Mutating a minibinder against Hcp

The target is Hcp, the protein whose stacked rings form the needle tube of the bacterial type VI secretion system. The site is a surface of beta strands and neighboring loops, and the binder is a helical protein of 63 residues.

Target sequence: MGSFRATLELGGKEYDVLYSNYEFSRNTDSKGKPSSSISGGRVSVTVESTEDTTAIEAMLNSQFKAVDGKIIYKKTEEDAKMKEIEFKNAYIVHYKETLDANNEVPMAIAMTFSAETITVGNAELDNRWPKV

Starting binder: SSPEERRAGKILLIILEEAEEHGQSPEEAWELAKNVGRPAARRLAERFSSGEEFVRYLKERYQ

Computed backbone of the complex, before any changes:
């Protein structure tokens, strides 16, 4: 069993993923049964920086323009897709770039997306945000 | 240490800090680190026997 590799596709660019996280949850009642709709649609991803500024420009210069993105996980030795996470109509709600001028470590960008639609394989959460 | 090893350690520290920020345990962070797509970083992560050892190493060496 080989290691895994993940890439982020965002804004026509591809980034090497160092960390990713997403979560779905809902409340339960006193009988342990679901008692709310599903909460989710946040995807956190940390990538190695490039000289490309497309993501921060989208966040700061086009604050109401949603973006689409995809995280692809592959088995390194087999180059076979293991899992795909797609998020649509998403806004960047957190952006942190870490700089280390004193060594050879690439700079890293941590981003959190708040997405209307998130798809994991064939499973989909659609938050159905108000349009107008 | 070598530039490659230092780079590997800094990558693992990034992963650890992101995992901690999202409420993940030392063991969960270590599992993520052992699967990163950077061979030198992955090999370094594989040297430990527990998530607690992994976290302690990174915090002591890279703060």
């Amino acid at each position: 069993m080989g290691s895994f590799r993940a890439t982020l596709e965002l804004g026509g660019k591809e980034y090497d993923v160092l960390y990713s996280n997403y979560e779905f949850s809902r409340n339960t009642d006193s009988k342990g049964k679901p008692s709310s709709s599903i909460s989710g649609g946040r995807v956190s991803v940390t990538v190695e920086s490039t000289e490309d500024t497309t993501a921060i420009e989208a966040m700061l210069n086009s604050q109401f323009k949603a973006v689409d993105g995809k995280i692809i996980y592959k088995k390194t030795e087999e180059d076979a897709k293991m899992k795909e996470i797609e998020f649509k109509n998403a806004y960047i709600v957190h952006y942190k770039e870490t700089l280390d001028a004193n060594n050879e470590v690439p700079m890293a960008i941590a981003m959190t997306f708040s997405a209307e639609t998130i798809t994991v394989g064939n499973a989909e959460l659609d938050n159905r945000w108000p349009k107008v | 240490s070598s530039p490659e090893e230092r780079r590997a350690g800094k990558i693992l520290l990034i992963i650890l800090e992101e995992a901690e920020e999202h409420g993940q345990s030392p063991e969960e962070a270590w599992e993520l680190a052992k699967n990163v797509g950077r061979p030198a970083a992955r090999r370094l992560a594989e040297r430990f026997s527990s998530g607690e050892e992994f976290v302690r190493y990174l915090k002591e060496r890279y703060q």

The target's strands present Phe4, Leu18, Tyr19, Met107 and Ala108 among polar residues such as Asp16, Thr46, Glu48 and Lys96. All structures and binding changes here are computed, not measured, with outcomes reflecting how a structure prediction model rates each variant's interface. Each trial makes one mutation in the binder and is compared with the running best, initially the starting design.

Q: Binder Pro3, early in the first helix, has no lasting contact with Hcp. What does lysine do in its place?

A: Predicted binding is essentially unchanged, and proline stays. The lysine rests against target Glu104, but this peripheral contact seems to add little.

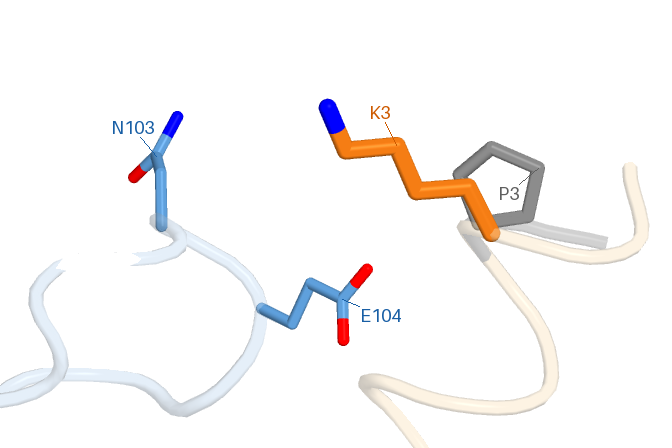
Lysine in place of Pro3 near target Asn103 and Glu104, with the old side chain gray, the new one orange and target residues blue. Dashes in these pictures mark polar contacts in a single prediction; a bond that most other predictions lack is treated as absent in the text.

Q: Ile14, in the first helix, sits against target Ala108. How does tryptophan fare there?

A: It is predicted to bind worse and is dropped. The model cannot place this variant with confidence, so its contacts are uncertain. The large ring may fit poorly against the strand.

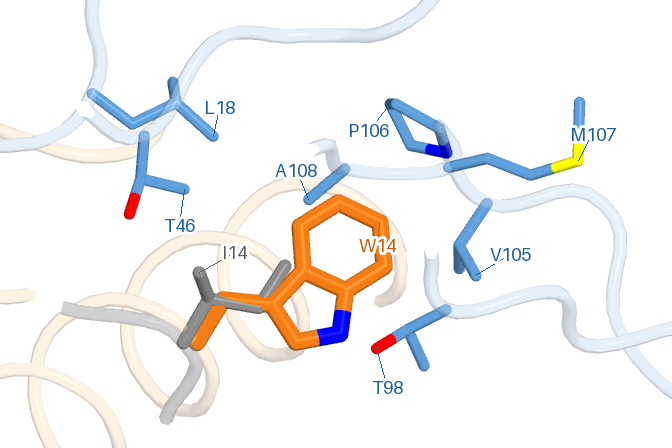
Tryptophan in place of Ile14, with target Thr98, Met107 and Ala108.

Q: Arg7, also in the first helix, forms a salt bridge with target Glu104. What about lysine in place of Arg7?

A: The two perform alike in silico, so arginine stays. Lysine pairs with target Glu48 instead, and binder Gly37 gains a backbone hydrogen bond to target Phe4. One salt bridge apparently substitutes for another.

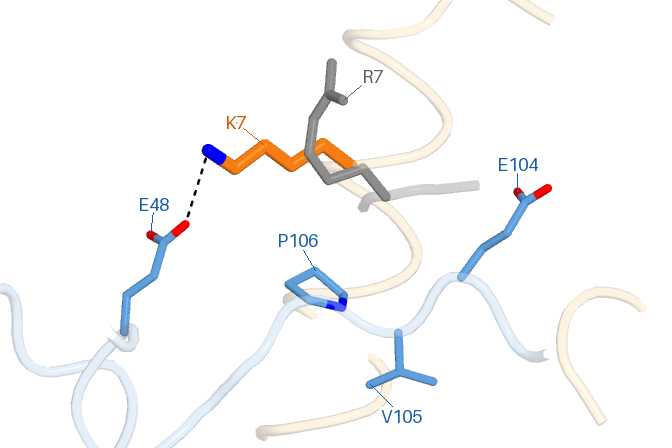
Lysine in place of Arg7, with target Glu48 and Glu104.

Q: Binder Glu18 lies against target Tyr19. What happens when arginine reverses the charge at this first-helix position?

A: The prediction hardly moves, and glutamate remains. Arginine touches target Tyr19, Thr46 and Ala110 and hydrogen bonds to Thr46, but binder His22 loses contact with Tyr19. Gain and loss may cancel.

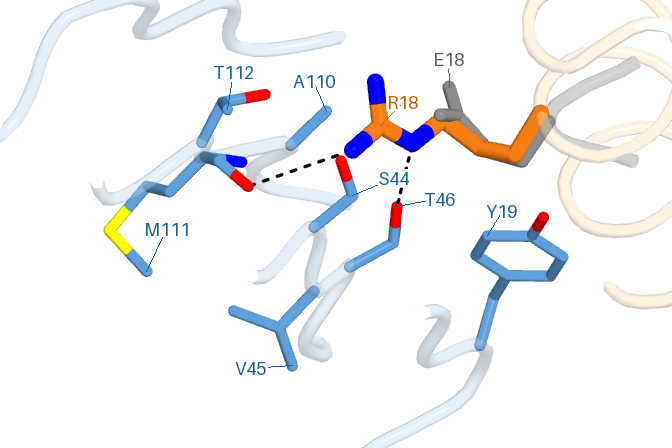
Arginine in place of Glu18, with target Tyr19, Thr46 and Ala110.

Q: Asn35, in the second helix, touches target Phe4. What does proline do here?

A: The mutation is computed to be neutral and is not kept. Proline also touches Phe4, suggesting that this contact does not need asparagine's amide.

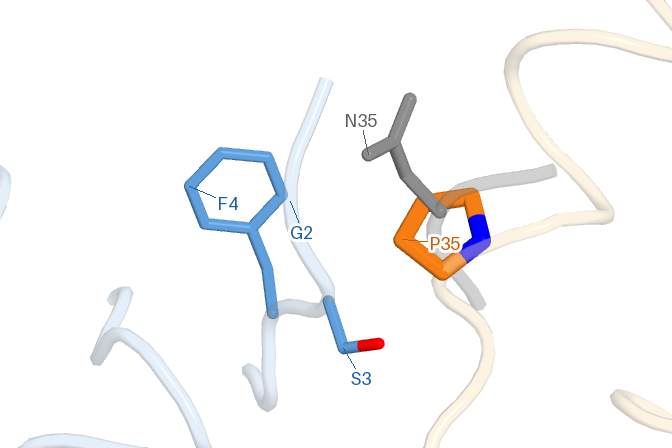
Proline in place of Asn35, with target Ser3 and Phe4.

Q: And methionine in place of Asn35, facing the same Phe4?

A: Predicted binding stays about level, and asparagine remains. Methionine meets the ring, and both its backbone and that of binder Gly37 hydrogen bond to Phe4's backbone. More hydrogen bonds need not mean a better prediction.

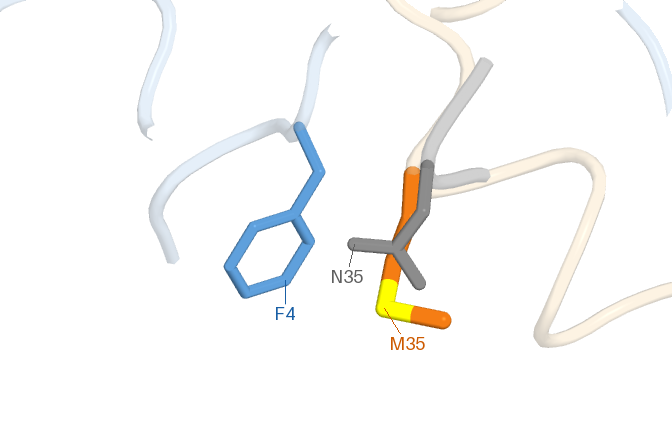
Methionine in place of Asn35, with target Phe4.

Q: Gln24, in the loop after the first helix, hydrogen bonds to target Tyr19. How does aspartate compare?

A: It is predicted to bind better and joins the running best. Aspartate keeps the hydrogen bond and also nestles against Tyr19, as binder Ala19 now does. Binder Arg7 hydrogen bonds to the backbone of target Pro106, and binder Ile11 reaches target Glu48, though binder Arg38 loses its salt bridge to target Asp16. The shorter side chain may draw the binder closer around the tyrosine.

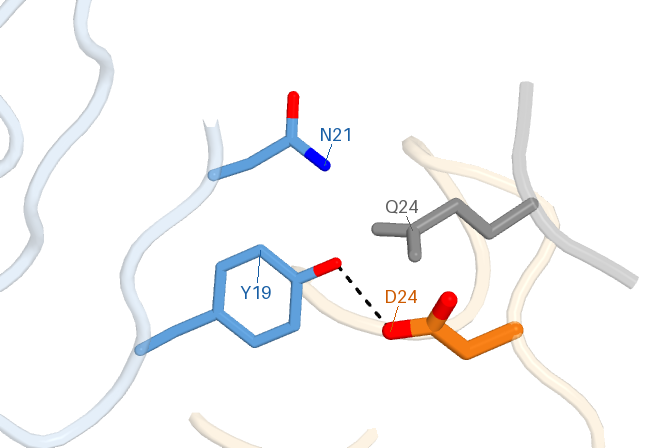
Aspartate in place of Gln24, with target Tyr19 and Asn21.

Q: What about leucine in place of Ile14, against target Ala108?

A: Leucine underperforms in silico and is discarded, with no reliable placement of the binder to inspect. Since the two residues are isomers, shape probably matters here, beyond size or hydrophobicity.

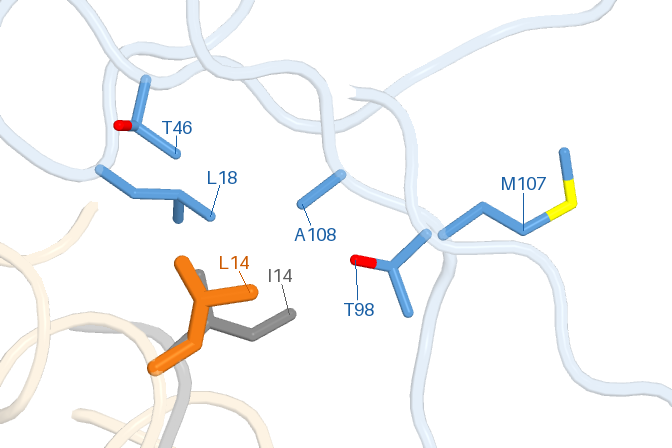
Leucine in place of Ile14, with target Leu18, Met107 and Ala108.

Q: Gly37, in the loop after the second helix, only grazes target Arg5 and Asp16. What does phenylalanine do there?

A: The change is computed to be unfavorable, so glycine stays. The ring contacts target Arg5, Ala6 and Asp16, but hydrogen bonds from binder Arg7 to target Pro106 and from binder Asn35 to target Thr76 disappear. A rigid, nonpolar ring may sit awkwardly among these charges and shift the binder.

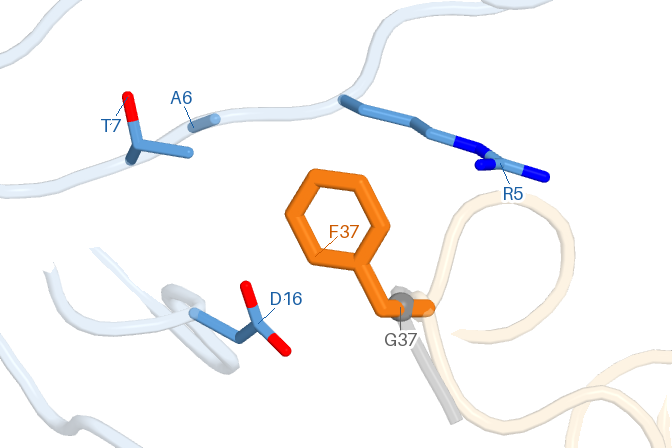
Phenylalanine in place of Gly37, with target Arg5, Ala6 and Asp16.

Q: Arg7 now forms a salt bridge with target Glu48, hydrogen bonds to Pro106's backbone and touches Met107. What about tyrosine in place of Arg7?

A: Tyrosine is predicted to bind far better and is carried forward. It hydrogen bonds to Glu48 and lies against Met107. Binder Ile14 gains contacts with target Thr98 and Met107, and binder Glu18 hydrogen bonds to target Thr46. A firm ring with a polar tip likely suits this mixed surface and helps seat the whole helix.

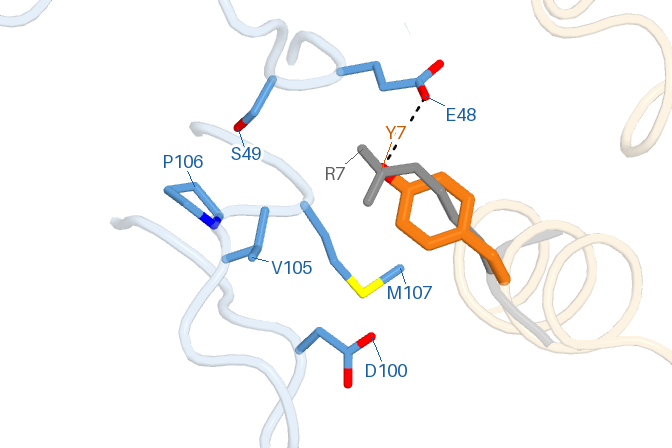
Tyrosine in place of Arg7, with target Glu48, Pro106 and Met107.

Q: Leu32, in the second helix, leans on target Tyr19. How does phenylalanine fare?

A: It outperforms leucine in silico and enters the running best. The ring touches both Tyr19 and Ser20 of the target. Binder Glu21 gains a salt bridge to target Lys96, and binder His22 meets and hydrogen bonds to target Ser44. The broader aromatic face probably fits better beside the tyrosine, settling nearby polar pairs.

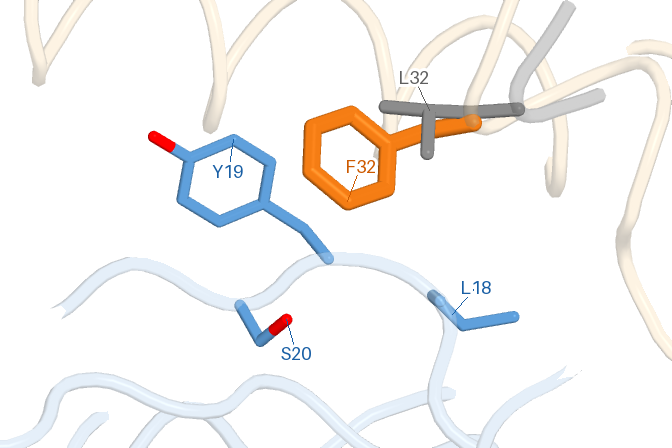
Phenylalanine in place of Leu32, with target Leu18, Tyr19 and Ser20.

Q: What does arginine do in place of Gly37, which scarcely reaches target Arg5 and Asp16?

A: There is no appreciable computed change, and glycine remains. Arginine lies against Asp16 without forming a salt bridge. Its tolerance suggests that phenylalanine's difficulty was more than size alone.

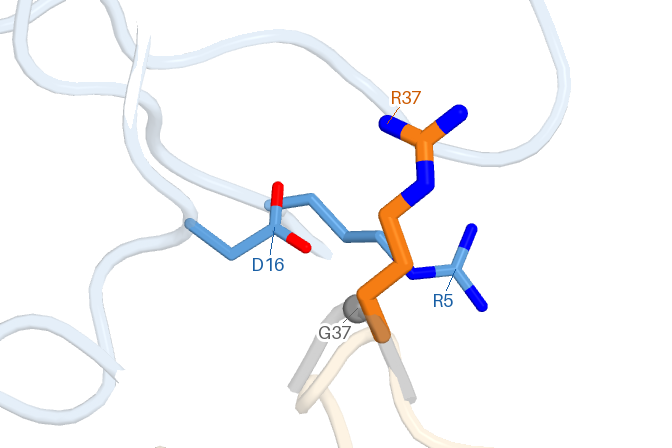
Arginine in place of Gly37, with target Arg5 and Asp16.

Q: Tyr7 hydrogen bonds to target Glu48 and touches Met107. What if arginine returns in its place?

A: Predicted binding gets worse, so tyrosine stays. Arginine still touches Met107 but makes no bond to Glu48, and binder Ile11 loses its Glu48 contact too. This supports the idea that tyrosine helps position the helix.

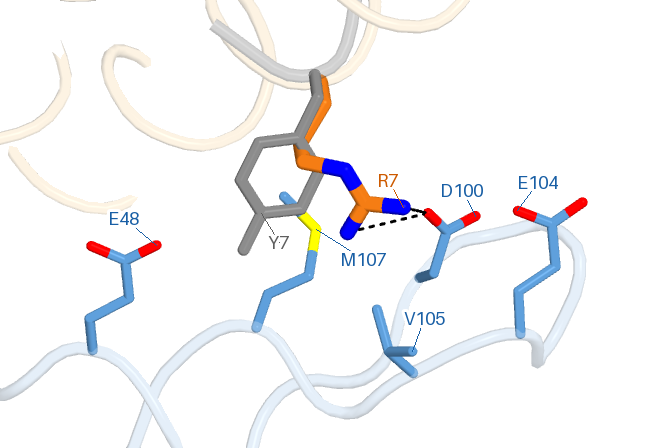
Arginine in place of Tyr7, with target Glu48 and Met107.

Q: Asn35 now touches target Ser3 and Phe4 and hydrogen bonds to Phe4's backbone. How does tryptophan compare?

A: It comes out about even in silico and is not adopted. Tryptophan retains only the contact with Phe4, and binder Asp24 no longer presses against target Tyr19. Position 35 appears to accept very different side chains.

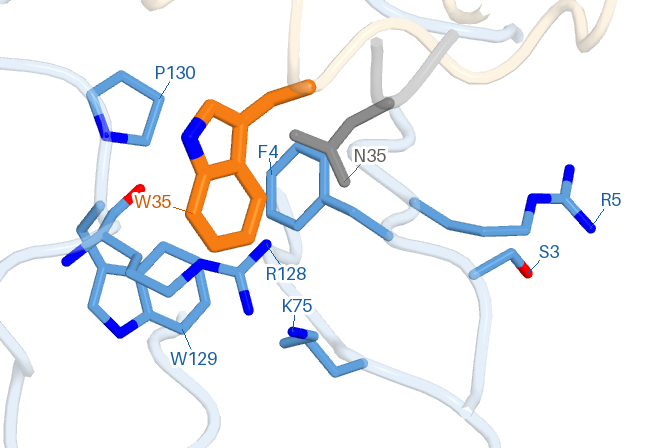
Tryptophan in place of Asn35, with target Ser3, Phe4 and Arg5.

Q: Arg38, in the loop after the second helix, lies against target Glu48 and forms a salt bridge with it. What about lysine?

A: The mutation is computed to be strongly unfavorable and is rejected. Lysine keeps the salt bridge but loses the close packing. Arginine's flat guanidinium group may offer a fit that charge alone cannot, though the contacts hardly explain so large a drop.

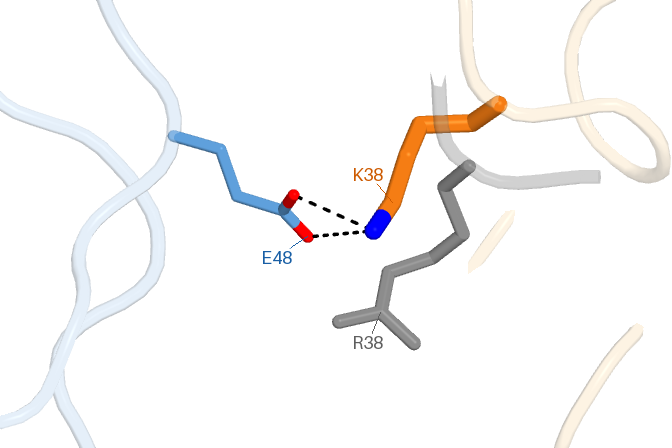
Lysine in place of Arg38, with target Glu48.

Q: Arg42, in the third helix, has no persistent contact with Hcp. What does glutamate do there?

A: It is predicted to bind worse, and arginine stays. Glutamate hydrogen bonds to target Ser3, binder Phe32 and Val36 reach target Leu18, and binder Asn35 makes a backbone hydrogen bond to target Phe4. However, binder Ile11 and Ile15 both leave Leu18, and Ile11 also leaves target Glu48. The binder seems to tilt, sacrificing first-helix packing.

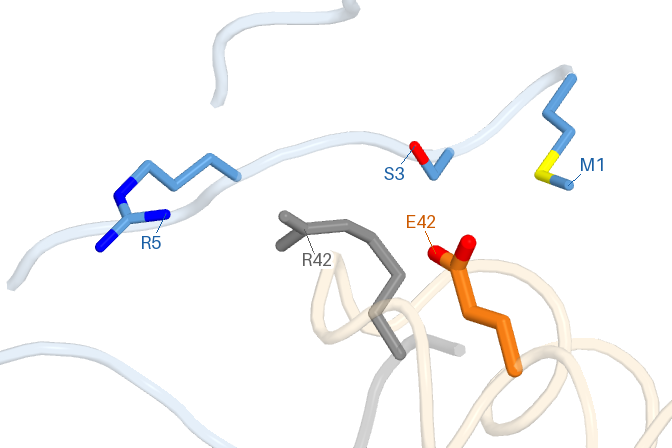
Glutamate in place of Arg42, with target Met1, Ser3 and Arg5.

Q: Ile14 now touches target Thr98, Met107 and Ala108. How does tyrosine fare in its place?

A: It underperforms in silico, and isoleucine is retained. Tyrosine touches the same residues, while binder Asn35 and Glu46 make new contacts at the target's N-terminus. The contacts do not explain the loss, but isoleucine's compact, branched shape may again fit best.

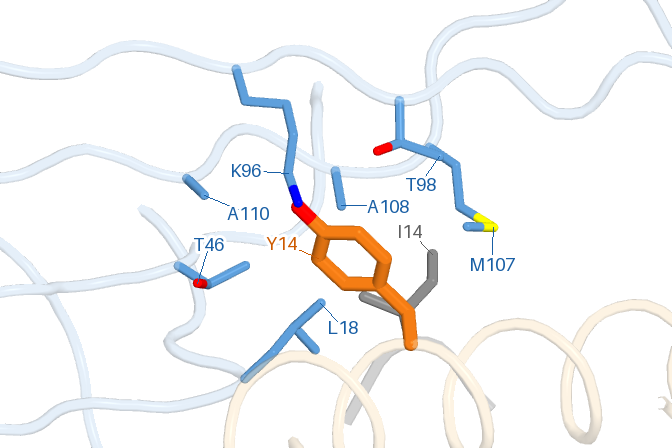
Tyrosine in place of Ile14, with target Thr98, Met107 and Ala108.

The best design overall has tyrosine in place of Arg7, aspartate in place of Gln24 and phenylalanine in place of Leu32. It is predicted to bind far better than the starting design, with a confidently modelled interface.

Final binder: SSPEERYAGKILLIILEEAEEHGDSPEEAWEFAKNVGRPAARRLAERFSSGEEFVRYLKERYQ

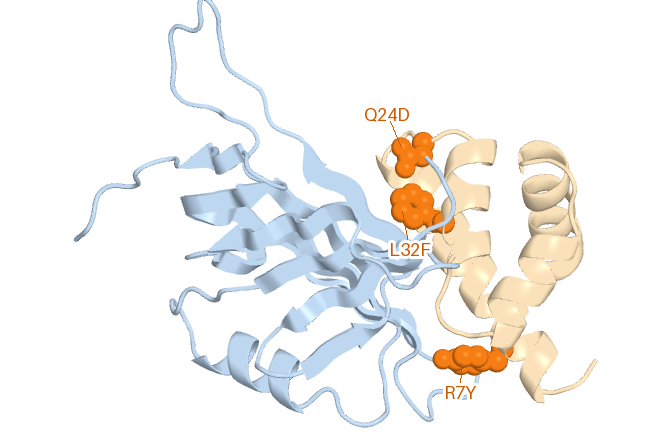
The final complex, with the target pale blue, the binder pale orange and side chains that differ from the start as orange spheres.

What does Hcp want from a binder? The predictions favor a first helix laid closely across its strands, with tyrosine at binder position 7 joining target Glu48 and Met107, and isoleucine at 14 against target Thr98, Met107 and Ala108. Binder Ile11 and Ile15 cover target Leu18, although neither was mutated. Around target Tyr19, the predictions favor a short acidic side chain at binder position 24 and an aromatic one at 32. Target Glu48 is best served by arginine at 38. Binder Lys10, Glu18, Glu21 and His22 supply further polar contacts, while positions 3 and 35 seem tolerant and offer little gain.

The predictions argue against leucine or large rings at binder position 14, phenylalanine at 37, lysine at 38 and glutamate at 42. Even conservative swaps can be costly in the model, and new contacts at the edge appear to be a poor trade for packing at the center.